# A nanobody interface on ribosomal silencing factor RsfS

The nanobody covers a mixed surface of the bacterial ribosomal silencing factor RsfS. A helical stretch rich in aromatic residues lies alongside strands bearing hydrophobic and charged side chains, with loops offering further nonpolar surface and exposed backbone.

Target sequence: MDSRQATFAAANAAEAKKSLSTVVLDVRQVTLIADYFVIAGGDSTNQVRAIVDSVDEALSKLGYRQRSIEGKADGRWVLLDYGDIIVHVLHEKERNFYKLEQFWNNGLIVPKVEWERSE

Starting nanobody: EVQLVESGGGLVQPGRSLTLSCAASGFTISNNGMGWYRQAPGKQRELVAAIGGNSTDYADSVKGRFTISRDNAKNSIYLQMNSLRPEDTALYYCAALSMSRPTVYWGQGTQVTVSS

The predicted pose of the binder on its target:
């Protein structure tokens, strides 16, 4: 499973838990740290944690092991580091304040039609 | 220890230019998100300009007047502020968004005052 397909699985896992806005960023030409970023959001700390669990379950089934997970207990900004894939799950308030996607080139957004699960 | 030190603030007349600098230590800026936020009296801190890798973006209120840049060799970012207006008066903060922790590192801020 390449990192692109695994990233799409993570994004769909966030959508399955009703992520408020799921963004996939292709950062291969922007940084050497990772291939993809996923940014997801919840309107409560419980939803944020549910999204985190859904993403981790999906990537674990694809053989990805988290290198670290930070912020889960607080549930306001959770970072899941899988090496080639970095997933941010934020409470709505933190997401609107920090605006993480503006840091990583809005032109690198992978359109939702490319990653959302076919029904 | 991560430290961000801003400089270059001051009092300037409307229409003039100012360059802010932020030197980072304990942290390599090239692999992380860097940005400038500002806080005017009585307002919430807001993102002004962001840079990550080769990407830049700006708040609508400063687009076309402000330019963020990065010098990886000096581990520093800059904010070139042109055509300054009184509403740009604020405390300007350098910020670093870590790739390994869900946190933002802040500098102490540098004051920019635009007044006749």
């Amino acid at each position: 499973m390449d990192s692109r397909q695994a990233t799409f699985a993570a994004a769909n896992a966030a959508e399955a838990k009703k992520s408020l806005s799921t963004v996939v960023l292709d950062v291969r030409q922007v940084t050497l740290i990772a291939d993809y970023f996923v940014i997801a959001g919840g309107d409560s700390t419980n939803q944020v944690r549910a999204i985190v669990d859904s993403v981790d379950e999906a990537l674990s089934k694809l053989g990805y092991r988290q290198r670290s997970i930070e912020g889960k207990a607080d549930g306001r900004w959770v970072l899941l580091d899988y090496g080639d894939i970095i997933v941010h799950v934020l409470h709505e308030k933190e997401r609107n304040f920090y605006k993480l996607e503006q840091f990583w080139n809005n032109g690198l957004i992978v359109p939702k039609v490319e990653w959302e699960r076919s029904e | 220890e991560v430290q961000l030190v801003e400089s270059g603030g001051g009092l300037v007349q409307p229409g003039r230019s100012l360059t802010l600098s932020c030197a980072a230590s304990g942290f390599t800026i090239s692999n992380n998100g860097m940005g400038w936020y500002r806080q005017a009296p009585g307002k919430q801190r807001e993102l002004v300009a962001a840079i990550g890798g080769n990407s830049t973006d700006y708040a609508d209120s400063v687009k076309g007047r402000f330019t963020i840049s990065r010098d990886n060799a000096k581990n520093s970012i800059y904010l070139q502020m042109n055509s300054l207006r009184p509403e740009d008066t604020a405390l300007y903060y350098c910020a670093a968004l870590s790739m390994s922790r869900p946190t933002v590192y802040w500098g102490q801020g540098t004051q920019v005052t635009v007044s006749s």

All structures here are computed, and every verdict on binding rests on a prediction for the interface, with nothing measured. Numbering is sequential along each chain and follows no antibody scheme.

In the starting design, framework residues Y37, R45, L47 and W106 meet the target between F97 and F103. CDR2 lies against target Q102 to N105, while CDR3 spans target I33, F37, E70, W77 and L79 and reaches the helical stretch. Each variant is compared with the baseline, the best design up to that point.

## CDR2 beside target Q102 to N105

D57N, in CDR2, is predicted to bind about as well as the baseline. The aspartate rests against target Q102 and hydrogen-bonds to it. Asparagine keeps that packing and bonds to the backbone of target Q102 and W104. Elsewhere, binder N31 gains a backbone hydrogen bond to target T31, and binder L47 loses contact with target Q102. The negative charge appears dispensable, but the amide brings no net benefit, so D57 stays.

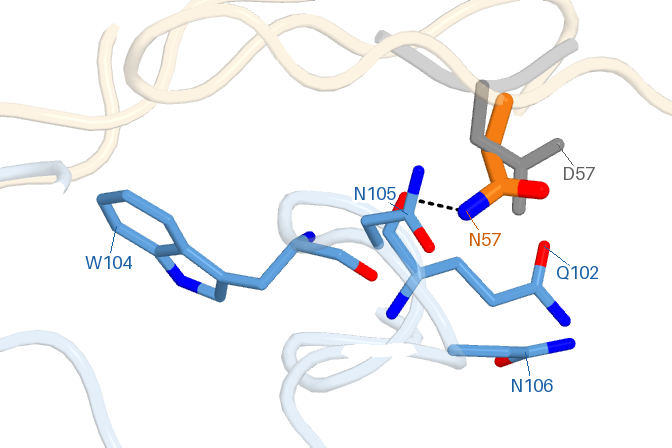
D57N beside target Q102, W104 and N105, with the old side chain in gray, the new one in orange and target residues in blue. Dashes in these pictures mark polar contacts in a single prediction; the text counts only contacts that most of the models share.

S55W, in the same loop, is expected to be a far weaker binder. Serine sits against target W104 and hydrogen-bonds to the backbone of target N105. The tryptophan variant cannot be placed reliably, so its contacts are unknown, though the large ring may simply not fit. S55 is kept.

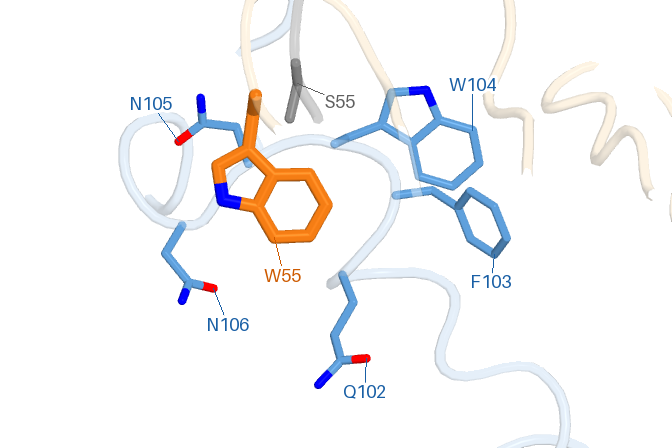
S55W with the target segment from Q102 to N106.

## CDR3 across the strands and target I33

With S100R, in CDR3, the nanobody is predicted to bind more tightly. Serine only grazes target E70 and L79. Arginine forms a salt bridge with target D81, hydrogen-bonds to the backbone of target I33 and G83, and lies against target I86. Its reach and its charged, hydrogen-donating tip seem to outweigh the nearby positive charge of target R67. R100 enters the baseline.

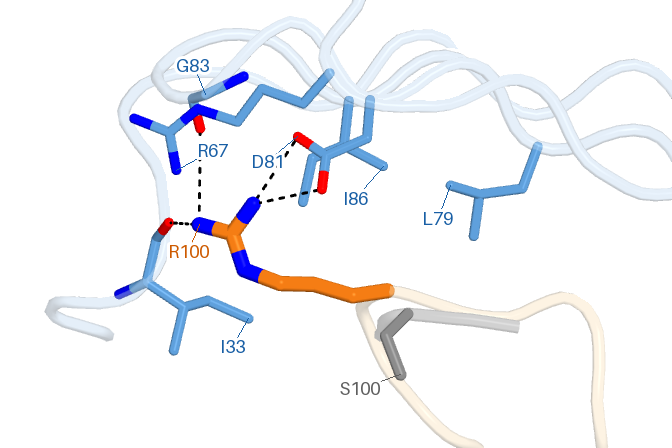
S100R among target I33, R67, D81, G83 and I86.

The neighbouring substitution M99I is predicted to bind better. Both side chains contact target I33, F37 and W104, so the contacts alone do not explain the gain. The branched, less flexible isoleucine may fill this hydrophobic patch at a lower cost in lost motion. I99 is carried forward with R100.

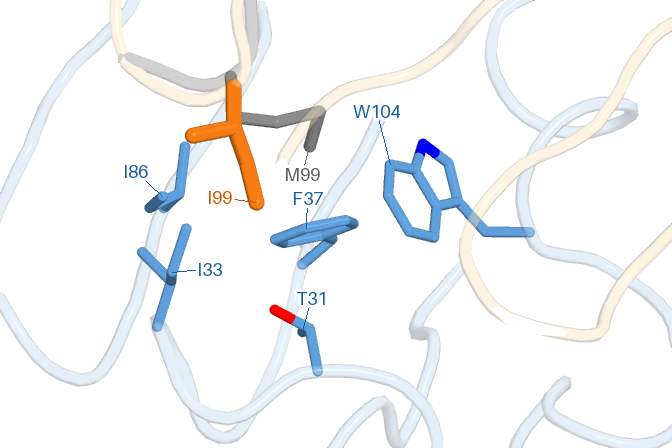
M99I with target I33, F37 and W104.

R101S, further along CDR3, leaves predicted binding essentially unchanged. Arginine makes a salt bridge with target E70, whereas serine only brushes target E70 and L79. The bridge apparently adds little, perhaps because water solvates both charges well when they are apart. The baseline keeps R101.

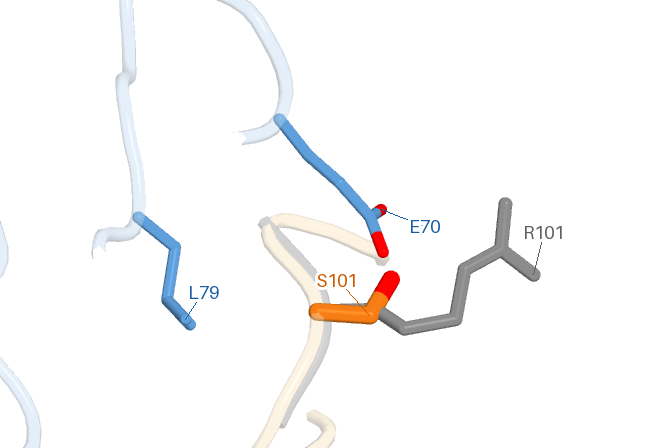
R101S near target E70 and L79.

R100S, which restores serine now that I99 is present, is predicted to bind worse. The salt bridge to target D81, the bonds to the backbone of target I33 and G83, and the contact with target I86 give way to slight contact with target E70 and L79. Arginine is thus favored over serine with either residue at binder position 99, and it stays.

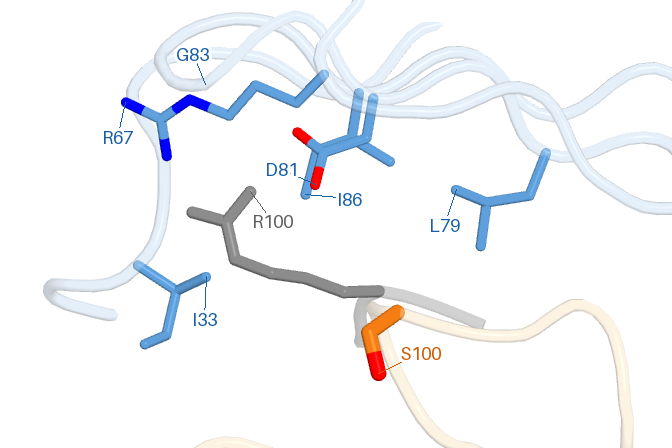
R100S with target I33, L79, D81, G83 and I86.

## CDR2 and CDR3 at the target's loops

D57L, in CDR2, is predicted to bind much more weakly. In this baseline the aspartate hydrogen-bonds to target Q102 and N105. Leucine still touches Q102 but can make neither bond, and binder Y37 and L47 lose their packing against target F103 and Q102, respectively. Since asparagine is tolerated, the position probably needs polarity more than charge. D57 remains.

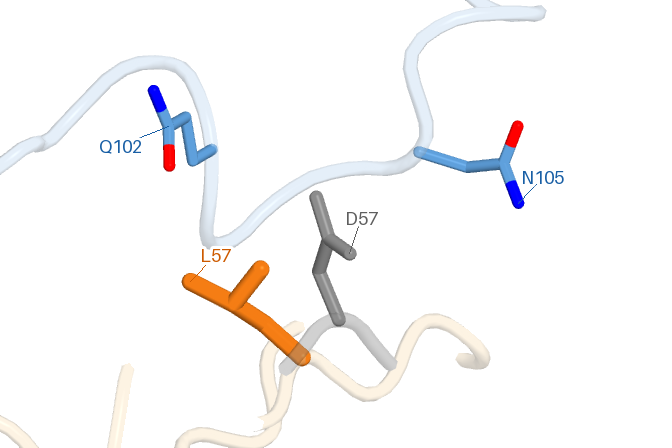
D57L beside target Q102 and N105.

The CDR2 substitution G52D gives what is expected to be a much weaker binder. Glycine makes a backbone-to-backbone hydrogen bond with target F103. Aspartate loses it, instead contacting target V30 and W104 and hydrogen-bonding to the latter. Binder L97 picks up target W77 and W104, but binder Y37, L47 and S55 lose their packing against target F103, K99 and W104, respectively. The added side chain seems to unseat the surrounding interface, and G52 is retained.

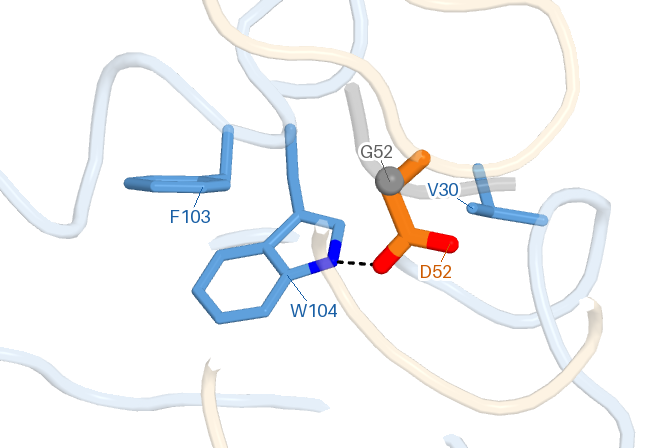
G52D with target V30, F103 and W104.

R100Y, in CDR3, is predicted to bind far worse. Tyrosine rests on target I33 but replaces neither the salt bridge to target D81 nor the hydrogen bonds to the target backbone. Binder I99 also loses contact with target F37, which suggests that the rigid ring disturbs its neighbour. The baseline keeps arginine.

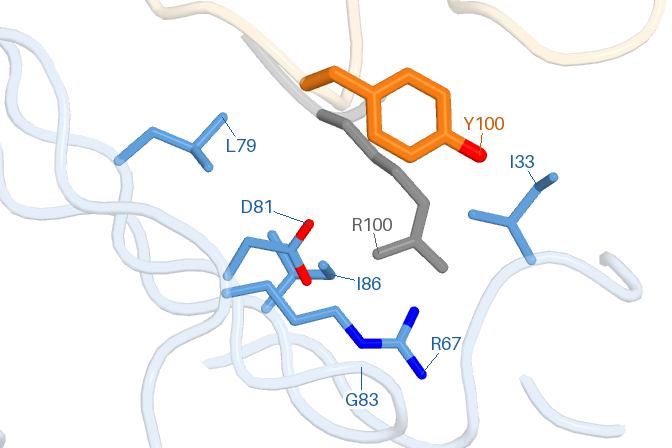
R100Y among target I33, R67, D81, G83 and I86.

With G52Y in CDR2, predicted binding is much weaker. The ring contacts target V30, T31, F37 and W104, and the residue hydrogen-bonds to T31, but the backbone bond to target F103 disappears. Binder Y37 and L47 come away from target F103 and K99, and binder D57 loses its bond to target Q102. As with aspartate, new local contacts apparently cannot make up for the close approach that glycine allows. G52 stays.

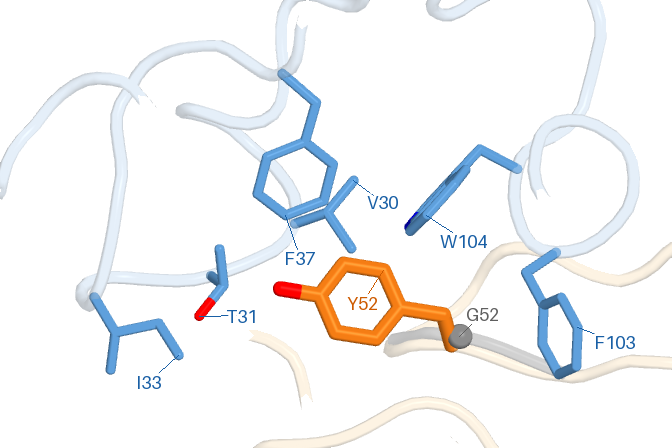
G52Y with target V30, T31, F37, F103 and W104.

## CDR1 at target I33

N31T, in CDR1, is expected to be neither a stronger nor a weaker binder. Asparagine and threonine both lie against target I33, and either small polar side chain seems adequate for that contact. N31 is kept.

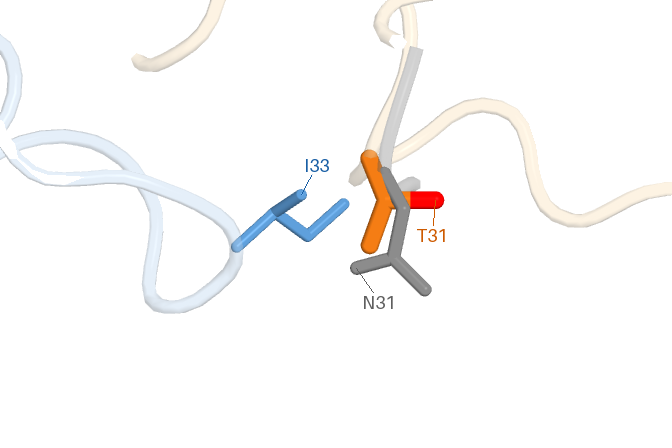
N31T next to target I33.

## CDR3 from the helical stretch to target E70

L97Y, at the base of CDR3, is predicted to bind more weakly. Leucine sits against target L100 and F103. Tyrosine keeps those contacts, adds target W77 and Y98, and hydrogen-bonds to the Y98 backbone, while binder D57 loses its bond to target Q102. These contacts do not readily explain the decline, although the ring may crowd the site. The substitution is not carried forward.

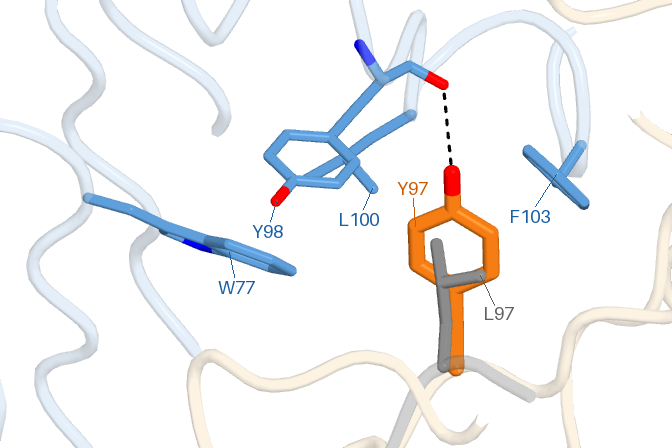
L97Y among target W77, Y98, L100 and F103.

R101K makes no appreciable difference to predicted binding. Lysine keeps the positive charge but loses the salt bridge to target E70, only skimming that residue and target L79. Binder L97 also loses contact with target L100. As with serine, the bridge looks expendable, and the baseline is unchanged.

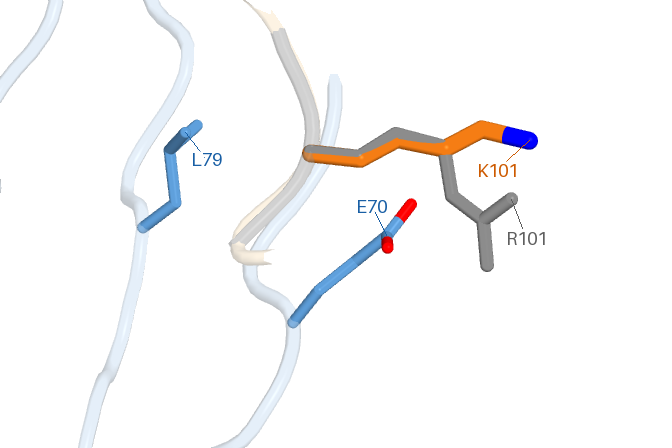
R101K near target E70 and L79.

L97P is expected to be a stronger binder. Proline contacts target L100 and F103, just as leucine does. Binder N31 gains hydrogen bonds to target T31 and the backbone of target L32. Meanwhile, binder S55 and W106 lose their packing against target W104 and F97, and binder D57 loses its bond to target Q102. With such mixed changes the cause is uncertain, but proline's constrained backbone may hold CDR3 in a suitable shape. P97 joins I99 and R100 in the baseline.

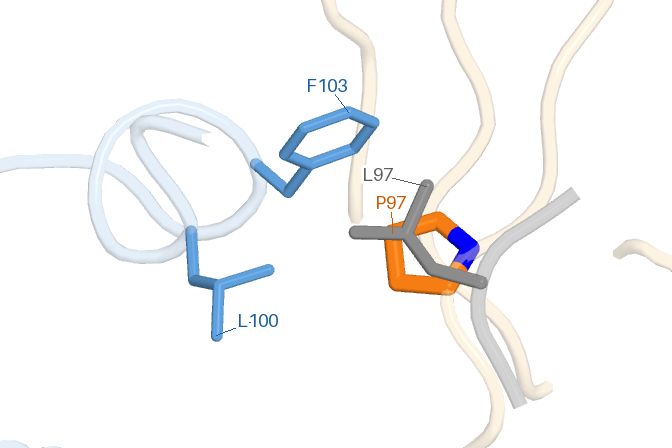
L97P against target L100 and F103.

R101K, now alongside P97, is predicted to bind about as tightly as the baseline. Here lysine preserves the salt bridge to target E70. Binder W106 regains target F97, and binder R100 loses contact with target I86. Lysine gives much the same outcome with or without the bridge, which points to a tolerant position. R101 remains.

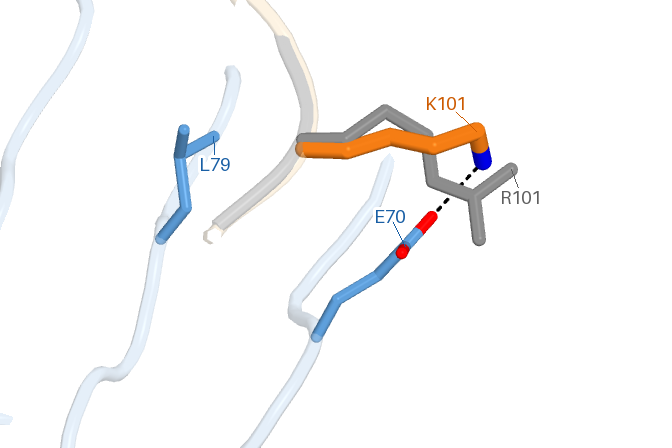
R101K with target E70 and L79.

## Around target F103, D81 and W77

G52S, in CDR2, is predicted to bind worse. Serine hydrogen-bonds to the backbone of target F103 and touches target W104, but glycine's backbone-to-backbone pairing is gone. Binder N31 and P97 also lose their packing against target I33 and L100. The penalty is smaller than with aspartate or tyrosine, consistent with a tight space in which even a small side chain has a cost. Glycine is kept.

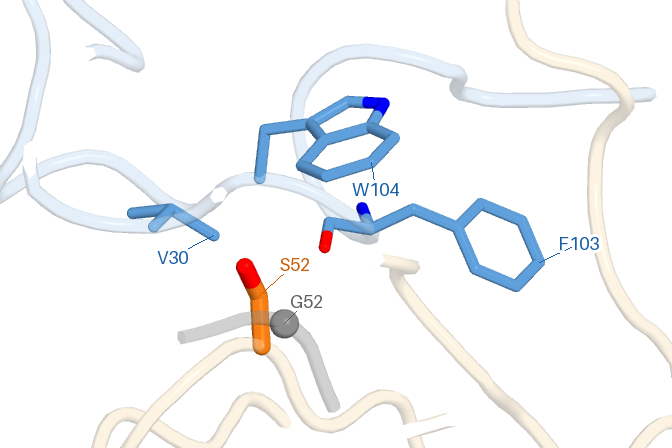
G52S beside target V30, F103 and W104.

The CDR3 variant R100L is expected to be a weaker binder. Leucine contacts only target I33, giving up arginine's salt bridge, its hydrogen bonds and its contact with target I86. Binder N31 loses its own contact with target I33. Together with serine and tyrosine, this suggests that the site rewards length combined with a positive, hydrogen-donating tip. R100 stays.

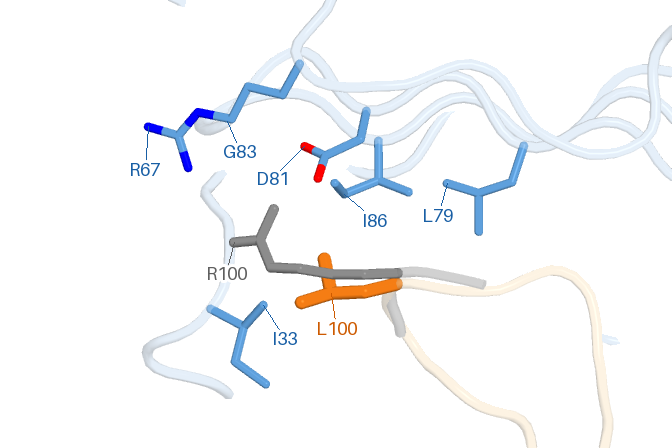
R100L among target I33, D81, G83 and I86.

T103G, late in CDR3, is predicted to bind more weakly. Threonine and glycine both make only marginal contact with target W77, but binder I99 loses its packing against target F37. The effect is probably indirect, with glycine loosening the loop that positions I99. T103 is retained.

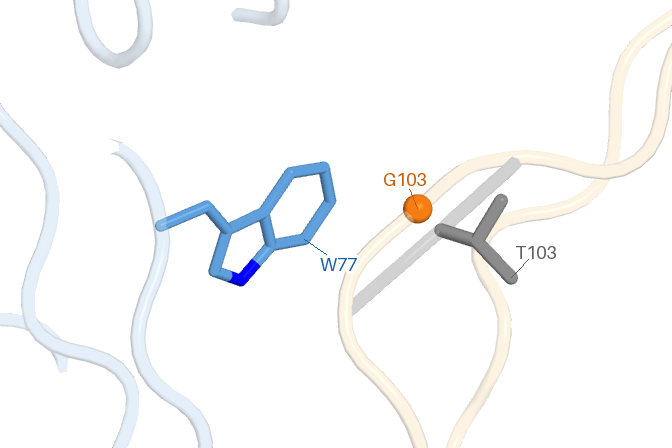
T103G near target W77.

## The interface as a whole

The best design overall carries L97P, M99I and S100R. It is predicted to bind far more tightly than the starting nanobody, and its interface is modelled with confidence.

Final nanobody: EVQLVESGGGLVQPGRSLTLSCAASGFTISNNGMGWYRQAPGKQRELVAAIGGNSTDYADSVKGRFTISRDNAKNSIYLQMNSLRPEDTALYYCAAPSIRRPTVYWGQGTQVTVSS

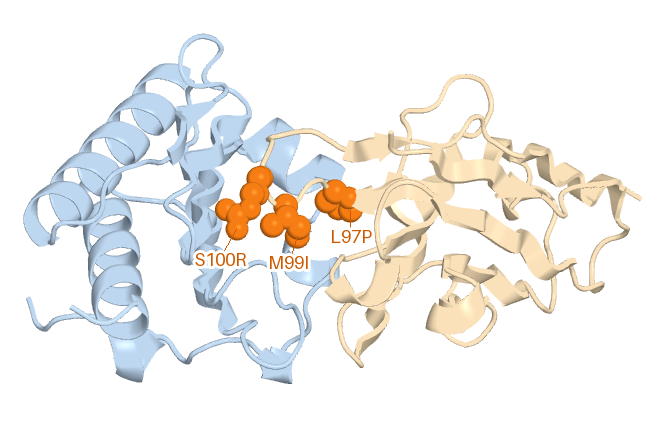
The final complex, with the target in pale blue, the binder in pale orange and the side chains that differ from the start as orange spheres.

The predictions favor a binder that covers the target's aromatic helical stretch with framework residues such as Y37, R45 and L47, and lays a well-ordered CDR3 across the adjoining surface. In that loop they favor proline at 97 against target L100 and F103, isoleucine at 99 against target I33, F37 and W104, and arginine at 100 reaching target D81 and the nearby backbone. Binder P102 and V104 cover target W77, though they, like the framework, are not varied here.

In CDR2, the predictions favor glycine at 52 for backbone pairing with target F103, a small residue such as serine at 55, and a polar one at 57. Binder positions 31 and 101 tolerate the alternatives tried. The changes to avoid, all predicted to weaken binding, are a side chain at 52, a large aromatic ring at 55 or 97, leucine at 57, loss of arginine at 100, and glycine at 103.